# Substitutions in a nanobody against a phage KTSC domain protein

The target was a KTSC domain containing protein from an uncultured Caudovirales phage.

Target sequence: MAIKKAIPTDIYDEDGNMIRIEFHDGSGEHILDALWDDRDEQTSENRTEFRKWAYHMMMQKDYKVDM

Starting nanobody, numbered sequentially along the chain: EVQLVESGGGLVQPGGSLRLSCAASGRTDGIILVGWFRQAPGKGRELVASILRSSDSTYYPDSVEGRFTISRDNAKRMVYLQMNSLRAEDTAVYYCAAAEEDPDGRATEYWGQGTQVTVSS

Computed backbone of the complex, before any changes:
């Protein structure tokens, strides 16, 4: 089985606004940062859509996101 | 460095169909993911389809599953969204979006200007 795990770390600013998700593999090596689009209002709904998009980037790289 | 241009939006009756197109230009070699979002007035942007570059695997949320189909033509650098059985709640501006992996390990996102789809009797 060639499926690799990606571990997300959600990064927020001091006001609680999402600014990016950092992805690392199981050994702690960096995979990719997904960056928040400032045009989106900071709502829980928009953060869910952002996470979906970011997780699909990991699927393209043959990772499964490990929550 | 990547530009996306949507076309194909318009006014249709409920139950009708539209096909949206997204033309990509520039340096597309680093694109890892392409998708379609929509934004209705007063709402956030909702992902309605995505397609993986390497495997043609697709994703749709329940709200459009079975009605919308994303596809691509790599030779033409085109991505399409076929929308069937349209409903009033599908009324929105539709955006093509792409994610590029840059050398610094960050995803840069590119967005088109959007194309209006209005479903009204």
């Amino acid at each position: 089985m060639a499926i690799k795990k990606a571990i997300p770390t959600d990064i927020y600013d001091e006001d609680g606004n999402m600014i990016r998700i950092e992805f690392h593999d199981g050994s702690g090596e960096h995979i990719l940062d997904a960056l928040w689009d400032d045009r989106d209002e900071q709502t829980s709904e928009n953060r869910t859509e952002f996470r979906k998009w970011a997780y699909h980037m990991m699927m393209q790289k043959d990772y499964k996101v490990d929550m | 460095e990547v530009q996306l241009v949507e076309s194909g939006g318009g006014l249709v009756q409920p139950g009708g169909s539209l096909r949206l197109s997204c033309a990509a230009s520039g340096r597309t070699d680093g694109i890892i993911l392409v998708g379609w979002f929509r934004q209705a007035p007063g709402k956030g942007r909702e992902l309605v389809a995505s397609i993986l570059r390497s495997s043609d695997s697709t994703y749709y949320p329940d709200s459009v599953e079975g009605r919308f189909t994303i596809s691509r033509d790599n030779a033409k650098r085109m991505v399409y969204l076929q929308m069937n059985s349209l409903r009033a709640e599908d009324t929105a501006v539709y955006y093509c979006a792409a994610a590029e992996e840059d050398p610094d390990g960050r995803a840069t996102e590119y967005w088109g200007q959007g194309t209006q789809v209005t479903v009204s009797s």

All structures and outcomes below were computational predictions, and none was confirmed by experiment.

## G35F and S50Q

The first mutant replaced the nanobody's Gly35 in CDR1, which grazed target Trp53, and Ser50 in CDR2, which hydrogen-bonded to target His56. After G35F and S50Q, predicted affinity was far lower than for the starting design. No reliable binding mode emerged. Crowding by larger side chains was plausible, but neither substitution could be singled out.

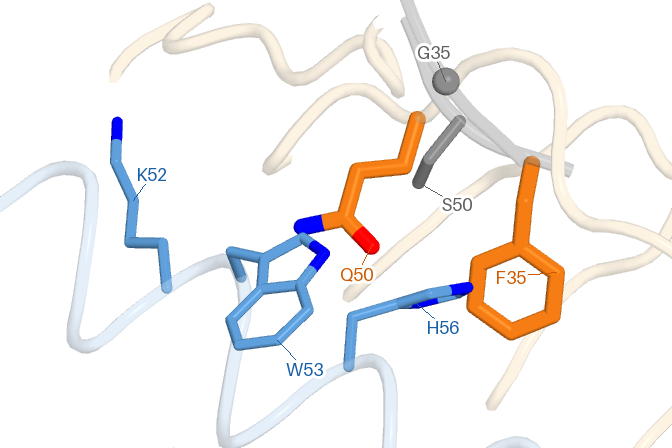
G35F and S50Q are shown near target Lys52, Trp53 and His56, with old side chains gray, new ones orange and target residues blue. These views use one predicted model apiece and draw its polar contacts as dashes; a bond that most other predictions lack is treated as absent in the text.

## R53K

Arg53 in CDR2 used its backbone to hydrogen-bond to target Gln60. Once R53K was introduced, the modelled interaction persisted essentially unaltered. Lysine kept the charge and the bond, which presumably depended little on the side chain.

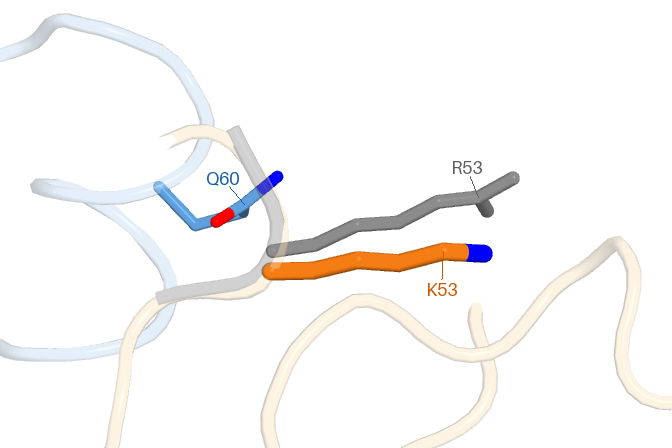
R53K is shown beside target Gln60.

## G105W

Gly105 in CDR3 shared a backbone-to-backbone hydrogen bond with target Asp33. G105W was predicted to make a far worse binder. The nanobody could not be placed with confidence, perhaps because the bulky indole obstructed this close approach of the two main chains.

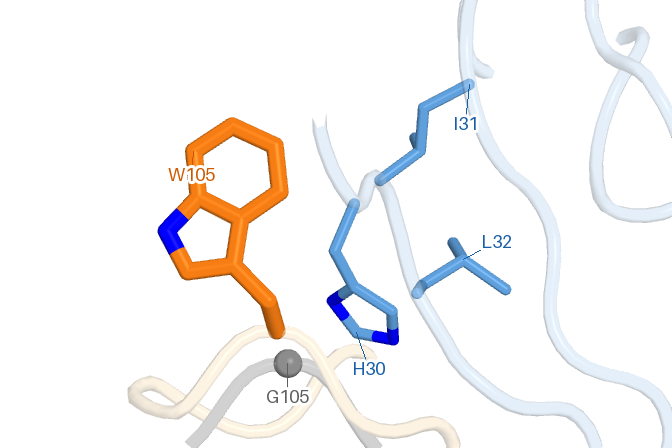
G105W is shown near target His30, Ile31 and Leu32.

## L52Q and G105W

This mutant combined G105W, at the link to target Asp33, with L52Q in CDR2, where leucine rested against target Met59 and Gln60. The pair was flagged as probably binding far more loosely than the current lead, still the starting design. The complex was again uncertain, and since G105W alone had done the same, the effect of L52Q remained unknown.

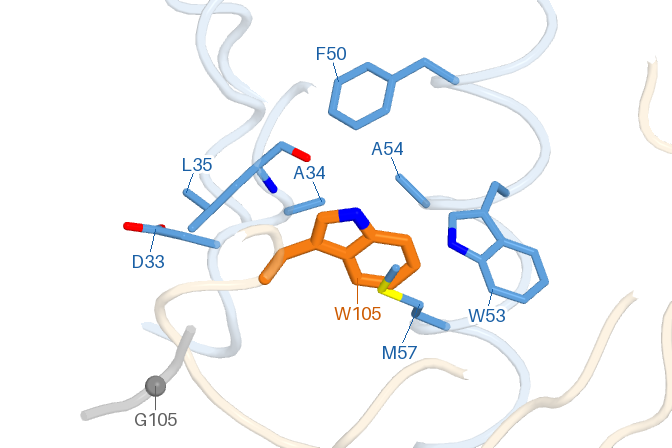
G105W is overlaid on the earlier design's pose, with target residues including Asp33, Leu35 and Trp53.

## L52F

L52F put an aromatic ring in place of the CDR2 leucine contacting target Met59 and Gln60. After this substitution, computed affinity was lower. Phenylalanine kept both contacts, but the salt bridge from framework Arg45 to target Asp37 disappeared. The larger ring may have shifted the way the nanobody sat on the helix.

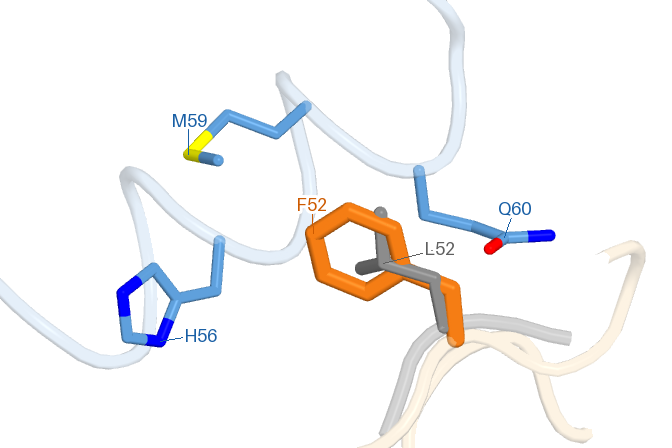
L52F is shown with target His56, Met59 and Gln60.

## V34M

Val34 in CDR1 made only marginal contact with target Trp53. Once V34M was introduced, the predicted interaction strengthened, and this mutant became the current lead.

Methionine itself remained marginal. Elsewhere, the nanobody's Leu47 gained packing against target Lys52, and its Ser50 against target Trp53. Framework Arg45 gained a backbone hydrogen bond to target Asn46 and escaped the like charge of target Arg39, although it lost its salt bridge to target Asp37. The bond from CDR2 Arg53 to target Gln60 also disappeared. The benefit thus seemed indirect, possibly reflecting internal repacking that seated the nanobody better along the helix.

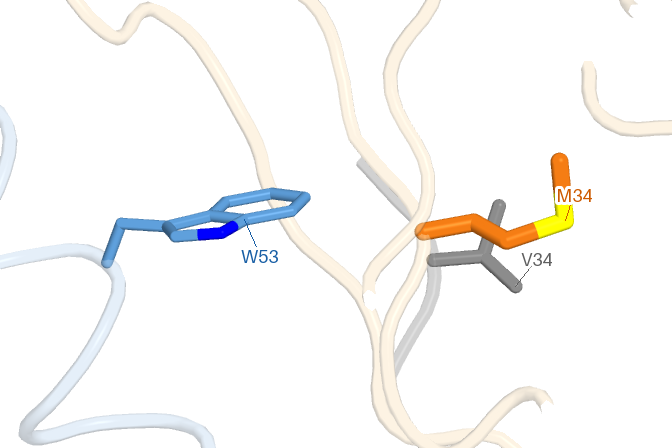
V34M is shown with target Trp53.

## I51L

Ile51 in CDR2 lay at the fringe of target His56. I51L was expected to give a worse binder than the current lead. Leucine made no consistent target contact. The nanobody's Arg53 regained its bond, but its Ile32, Leu47 and Ser50 lost packing against target Gln60, Lys52 and Trp53, respectively. Isoleucine may therefore have helped position the residues that formed the interface.

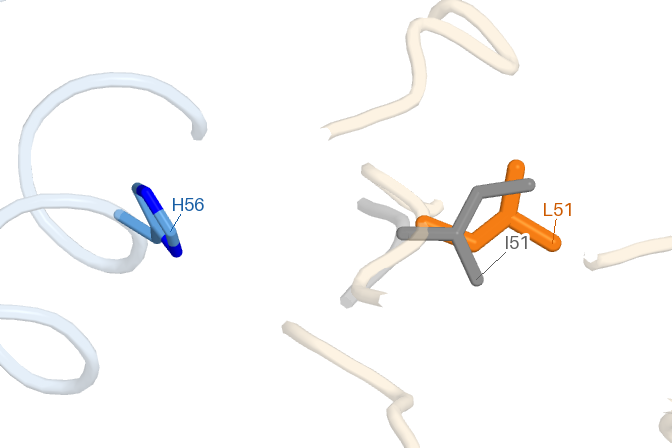
I51L is shown near target His56.

## G35S and D104T

Gly35 in CDR1 and Asp104 in CDR3 only brushed target Trp53 and His30, respectively. Together, G35S and D104T were predicted to bind far more loosely than the current lead. No dependable complex resulted. Even serine may have been too large at position 35, although D104T could also have been responsible.

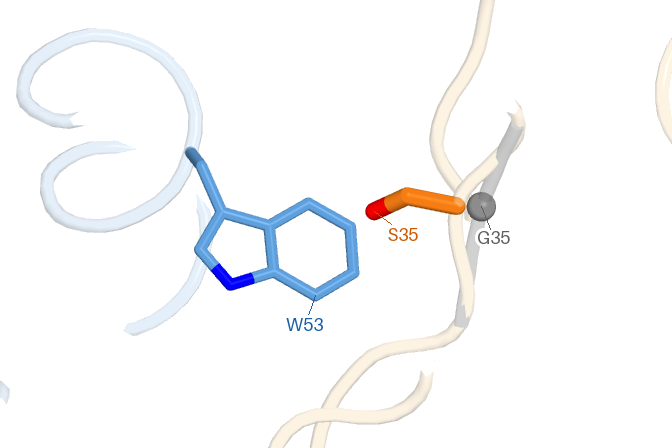
G35S is overlaid on the earlier design's pose beside target Trp53.

## I32V

I32V shortened a CDR1 side chain that lay against target Met57 and Gln60. After the substitution, predicted affinity was much lower. Valine reached Gln60 but not Met57. In CDR2, Arg53 recovered its bond, while Ser50 lost packing with target Trp53, and Leu52 and Ser57 lost contacts with target His56. A single methyl group apparently supported both a hydrophobic contact and the fit of the neighbouring loop.

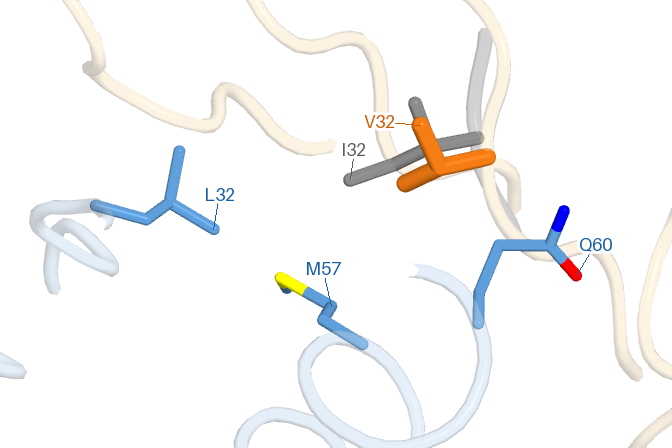
I32V is shown with target Leu32, Met57 and Gln60.

## G105N

G105N replaced the CDR3 glycine bonded to the backbone of target Asp33. Once it was introduced, the computed interaction stayed about the same, and the substitution was not retained. Asparagine preserved the bond and added contact with target Leu32. Glycine was evidently dispensable, which suggested that the difficulty with tryptophan had been its bulk.

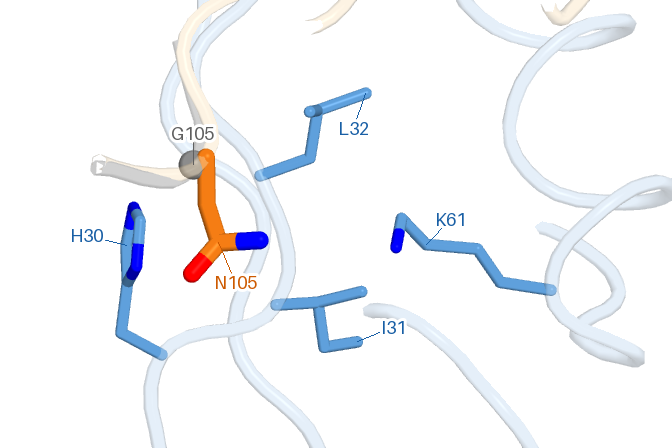
G105N is shown near target His30, Ile31, Leu32 and Lys61.

## L33Y

Leu33 in CDR1 nestled among target Trp53, His56 and Met57. The prediction marked L33Y as a far worse binder. Its orientation on the target was unresolved, possibly because a rigid tyrosine ring could not fit between these helix residues.

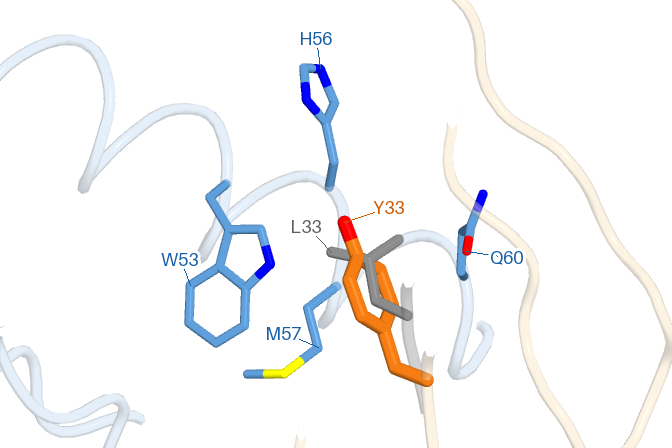
L33Y is shown with target Trp53, His56, Met57 and Gln60.

## T58H

Thr58 in CDR2 scarcely reached target His56. In predicted binding, T58H was practically indistinguishable from the current lead, which stayed in place. Histidine was equally peripheral, probably explaining the tolerance, and a contact between CDR3 Thr108 and target Leu35 was lost without evident cost.

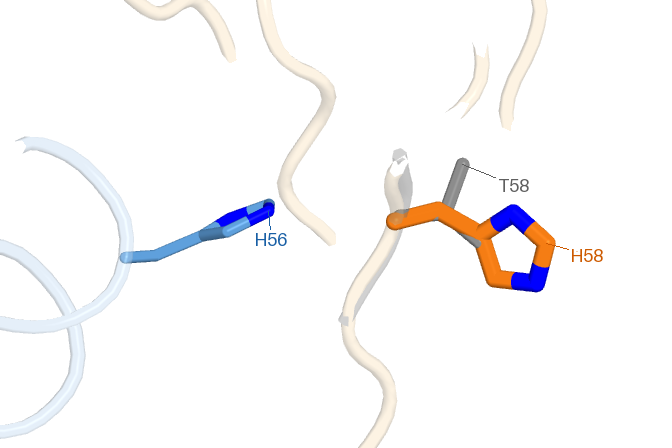
T58H is shown near target His56.

## A107G

Ala107 in CDR3 touched target Leu32 and Met57 and paired its backbone with those of target Asp33 and Leu35. After A107G, modelled affinity fell sharply. No trustworthy arrangement was found. Removing the methyl group probably sacrificed hydrophobic packing and loosened a segment that had to align with the target's strand.

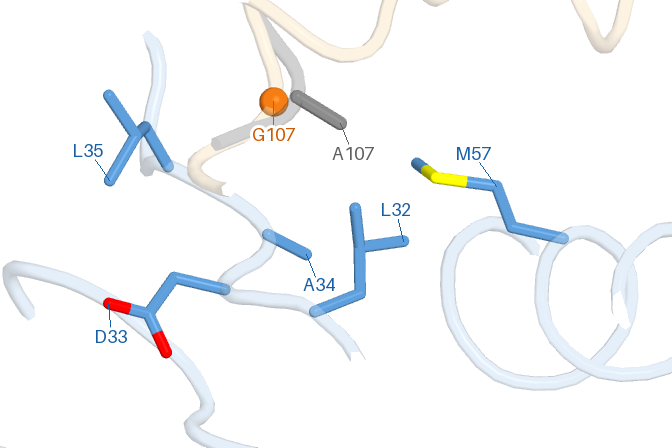
A107G is overlaid on the earlier design's pose with target Leu32, Asp33, Leu35 and Met57.

## G35D

G35D altered only the CDR1 glycine bordering target Trp53. Once it was introduced, the predicted interaction weakened greatly. The binding mode was uncertain, as in both double mutants involving this position. A shortage of room beside the indole would fit all three results, with charge burial a possible further cost for aspartate.

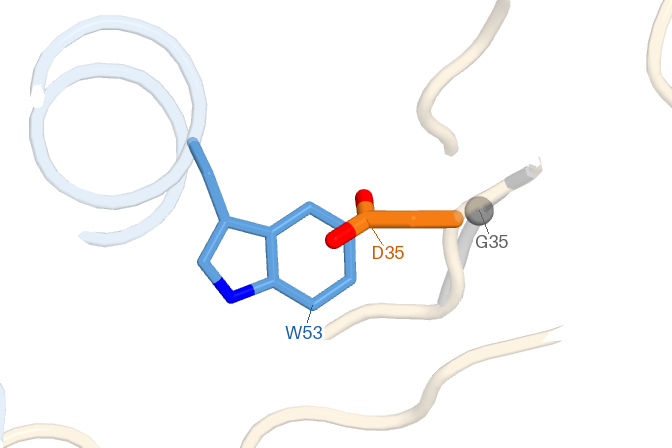
G35D is overlaid on the earlier design's pose beside target Trp53.

## L33N

L33N placed a small amide where the CDR1 leucine met target Trp53, His56 and Met57. It was predicted to be a neutral change and was not carried forward. Asparagine kept only the Trp53 contact, and CDR2 Ser57 lost its backbone bond to target His56. Gains elsewhere may have compensated: the nanobody's Ile32 and Ser50 packed against target Leu32 and His56, respectively, and its Arg53 bonded again to target Gln60.

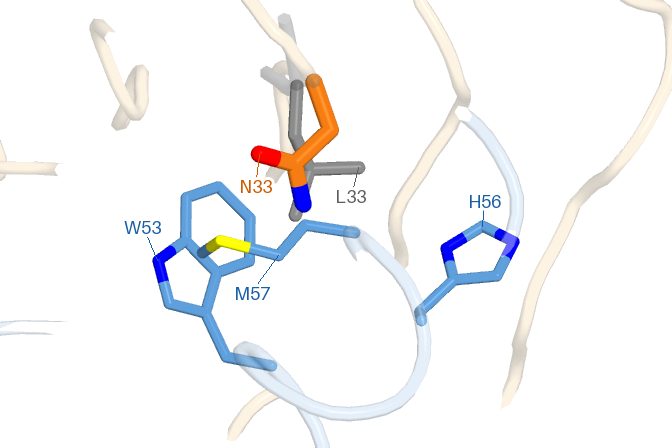
L33N is shown with target Trp53, His56 and Met57.

## T108Y

Thr108 in CDR3 leaned on target Leu35. T108Y was flagged as probably binding far more weakly than the current lead. No well-defined complex was obtained. Because the Leu35 contact had seemed expendable in T58H, interference by the large ring was a likelier cause than lost packing.

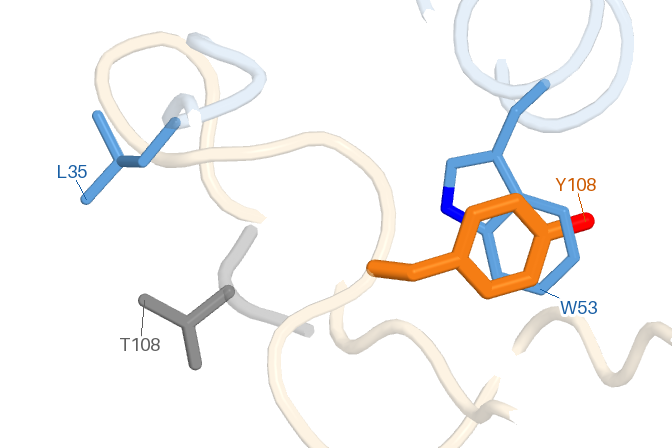
T108Y is overlaid on the earlier design's pose with target Leu35 and Trp53.

## S54K and E109P

Ser54 in CDR2 hydrogen-bonded to target Gln60. Glu109 in CDR3 contacted target Phe50 and Trp53, hydrogen-bonding to the latter, but lay near the target's negatively charged Asp37 and Asp40. After S54K and E109P, predicted affinity was higher, and both joined V34M in the current lead.

The new Lys54 packed against and hydrogen-bonded to target Gln60 and formed a salt bridge with target Asp62, while Pro109 settled against target Leu35 and Asp37. In CDR3, Arg106 gained a salt bridge to target Asp33 but approached the like charge of target Arg20, and Thr108 left target Leu35. Adding a positive charge and removing a negative one plausibly suited this acidic surface, though neither substitution was tested alone.

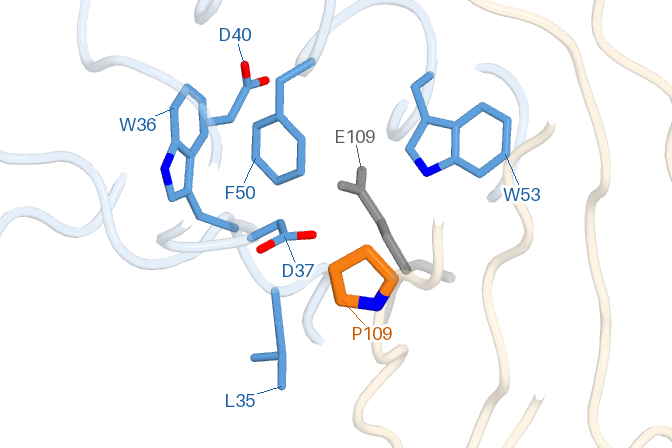
E109P is shown with target Leu35, Asp37, Asp40, Phe50 and Trp53.

## L33Q

L33Q introduced a longer amide in place of the CDR1 leucine contacting target Trp53, His56 and Met57. The mutant was predicted to bind more tightly than the current lead and replaced it.

Glutamine retained packing with target Trp53 and Met57 and hydrogen-bonded to the Trp53 backbone. In CDR2, Ser50 gained packing against target His56, and Arg53 regained its bond to target Gln60. In CDR3, Arg106 moved clear of target Arg20, while Ala99 lost contact with target Met57. Glutamine seemed to offer reach that asparagine lacked and a polar group that leucine lacked, without the bulk of tyrosine.

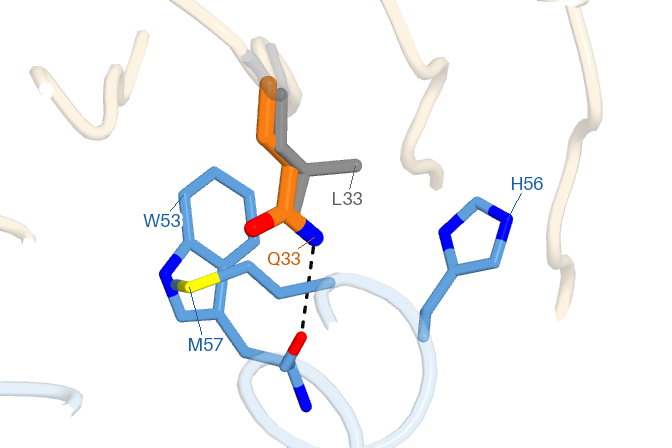
L33Q is shown with target Trp53, His56 and Met57.

## The design with L33Q, V34M, S54K and E109P

The best design overall carried these four substitutions and was predicted to bind far better than the starting nanobody, with a confidently modelled interface.

Final sequence: EVQLVESGGGLVQPGGSLRLSCAASGRTDGIIQMGWFRQAPGKGRELVASILRKSDSTYYPDSVEGRFTISRDNAKRMVYLQMNSLRAEDTAVYYCAAAEEDPDGRATPYWGQGTQVTVSS

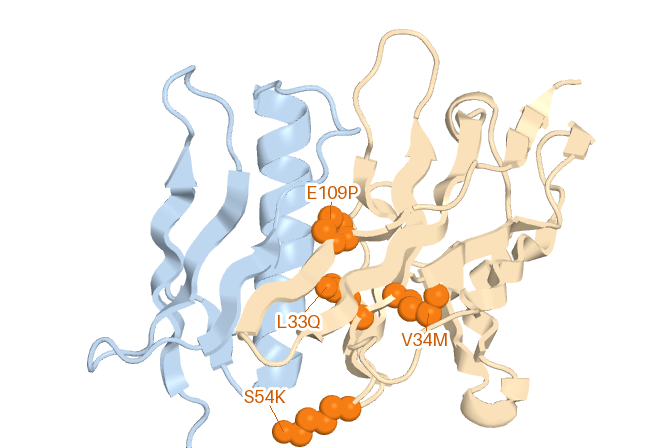
The whole final complex is shown with the target pale blue, the nanobody pale orange and the substituted side chains as orange spheres.

The predictions favored a close fit to the target helix bearing Trp53, His56, Met57 and Gln60. On the nanobody, Phe37, Leu47, Ser50, Ala97 and Ala99 surrounded the target's tryptophan, joined at position 33 by a glutamine able both to pack and to hydrogen-bond. Isoleucine was preferred at nanobody position 32 and leucine at 52, with Met34 and Ile51 apparently giving indirect support.

They also favored backbone pairing between CDR3 and the target strand at Asp33 and Leu35, with glycine or asparagine at nanobody position 105 and alanine at 107. Near the target's aspartates, lysine at nanobody position 54 and uncharged proline at 109 were favored as a pair. The changes to avoid in the nanobody were aromatic side chains at 33, 52, 105 and 108, shorter ones at 32 and 107, and aspartate, or perhaps any replacement for glycine, at 35.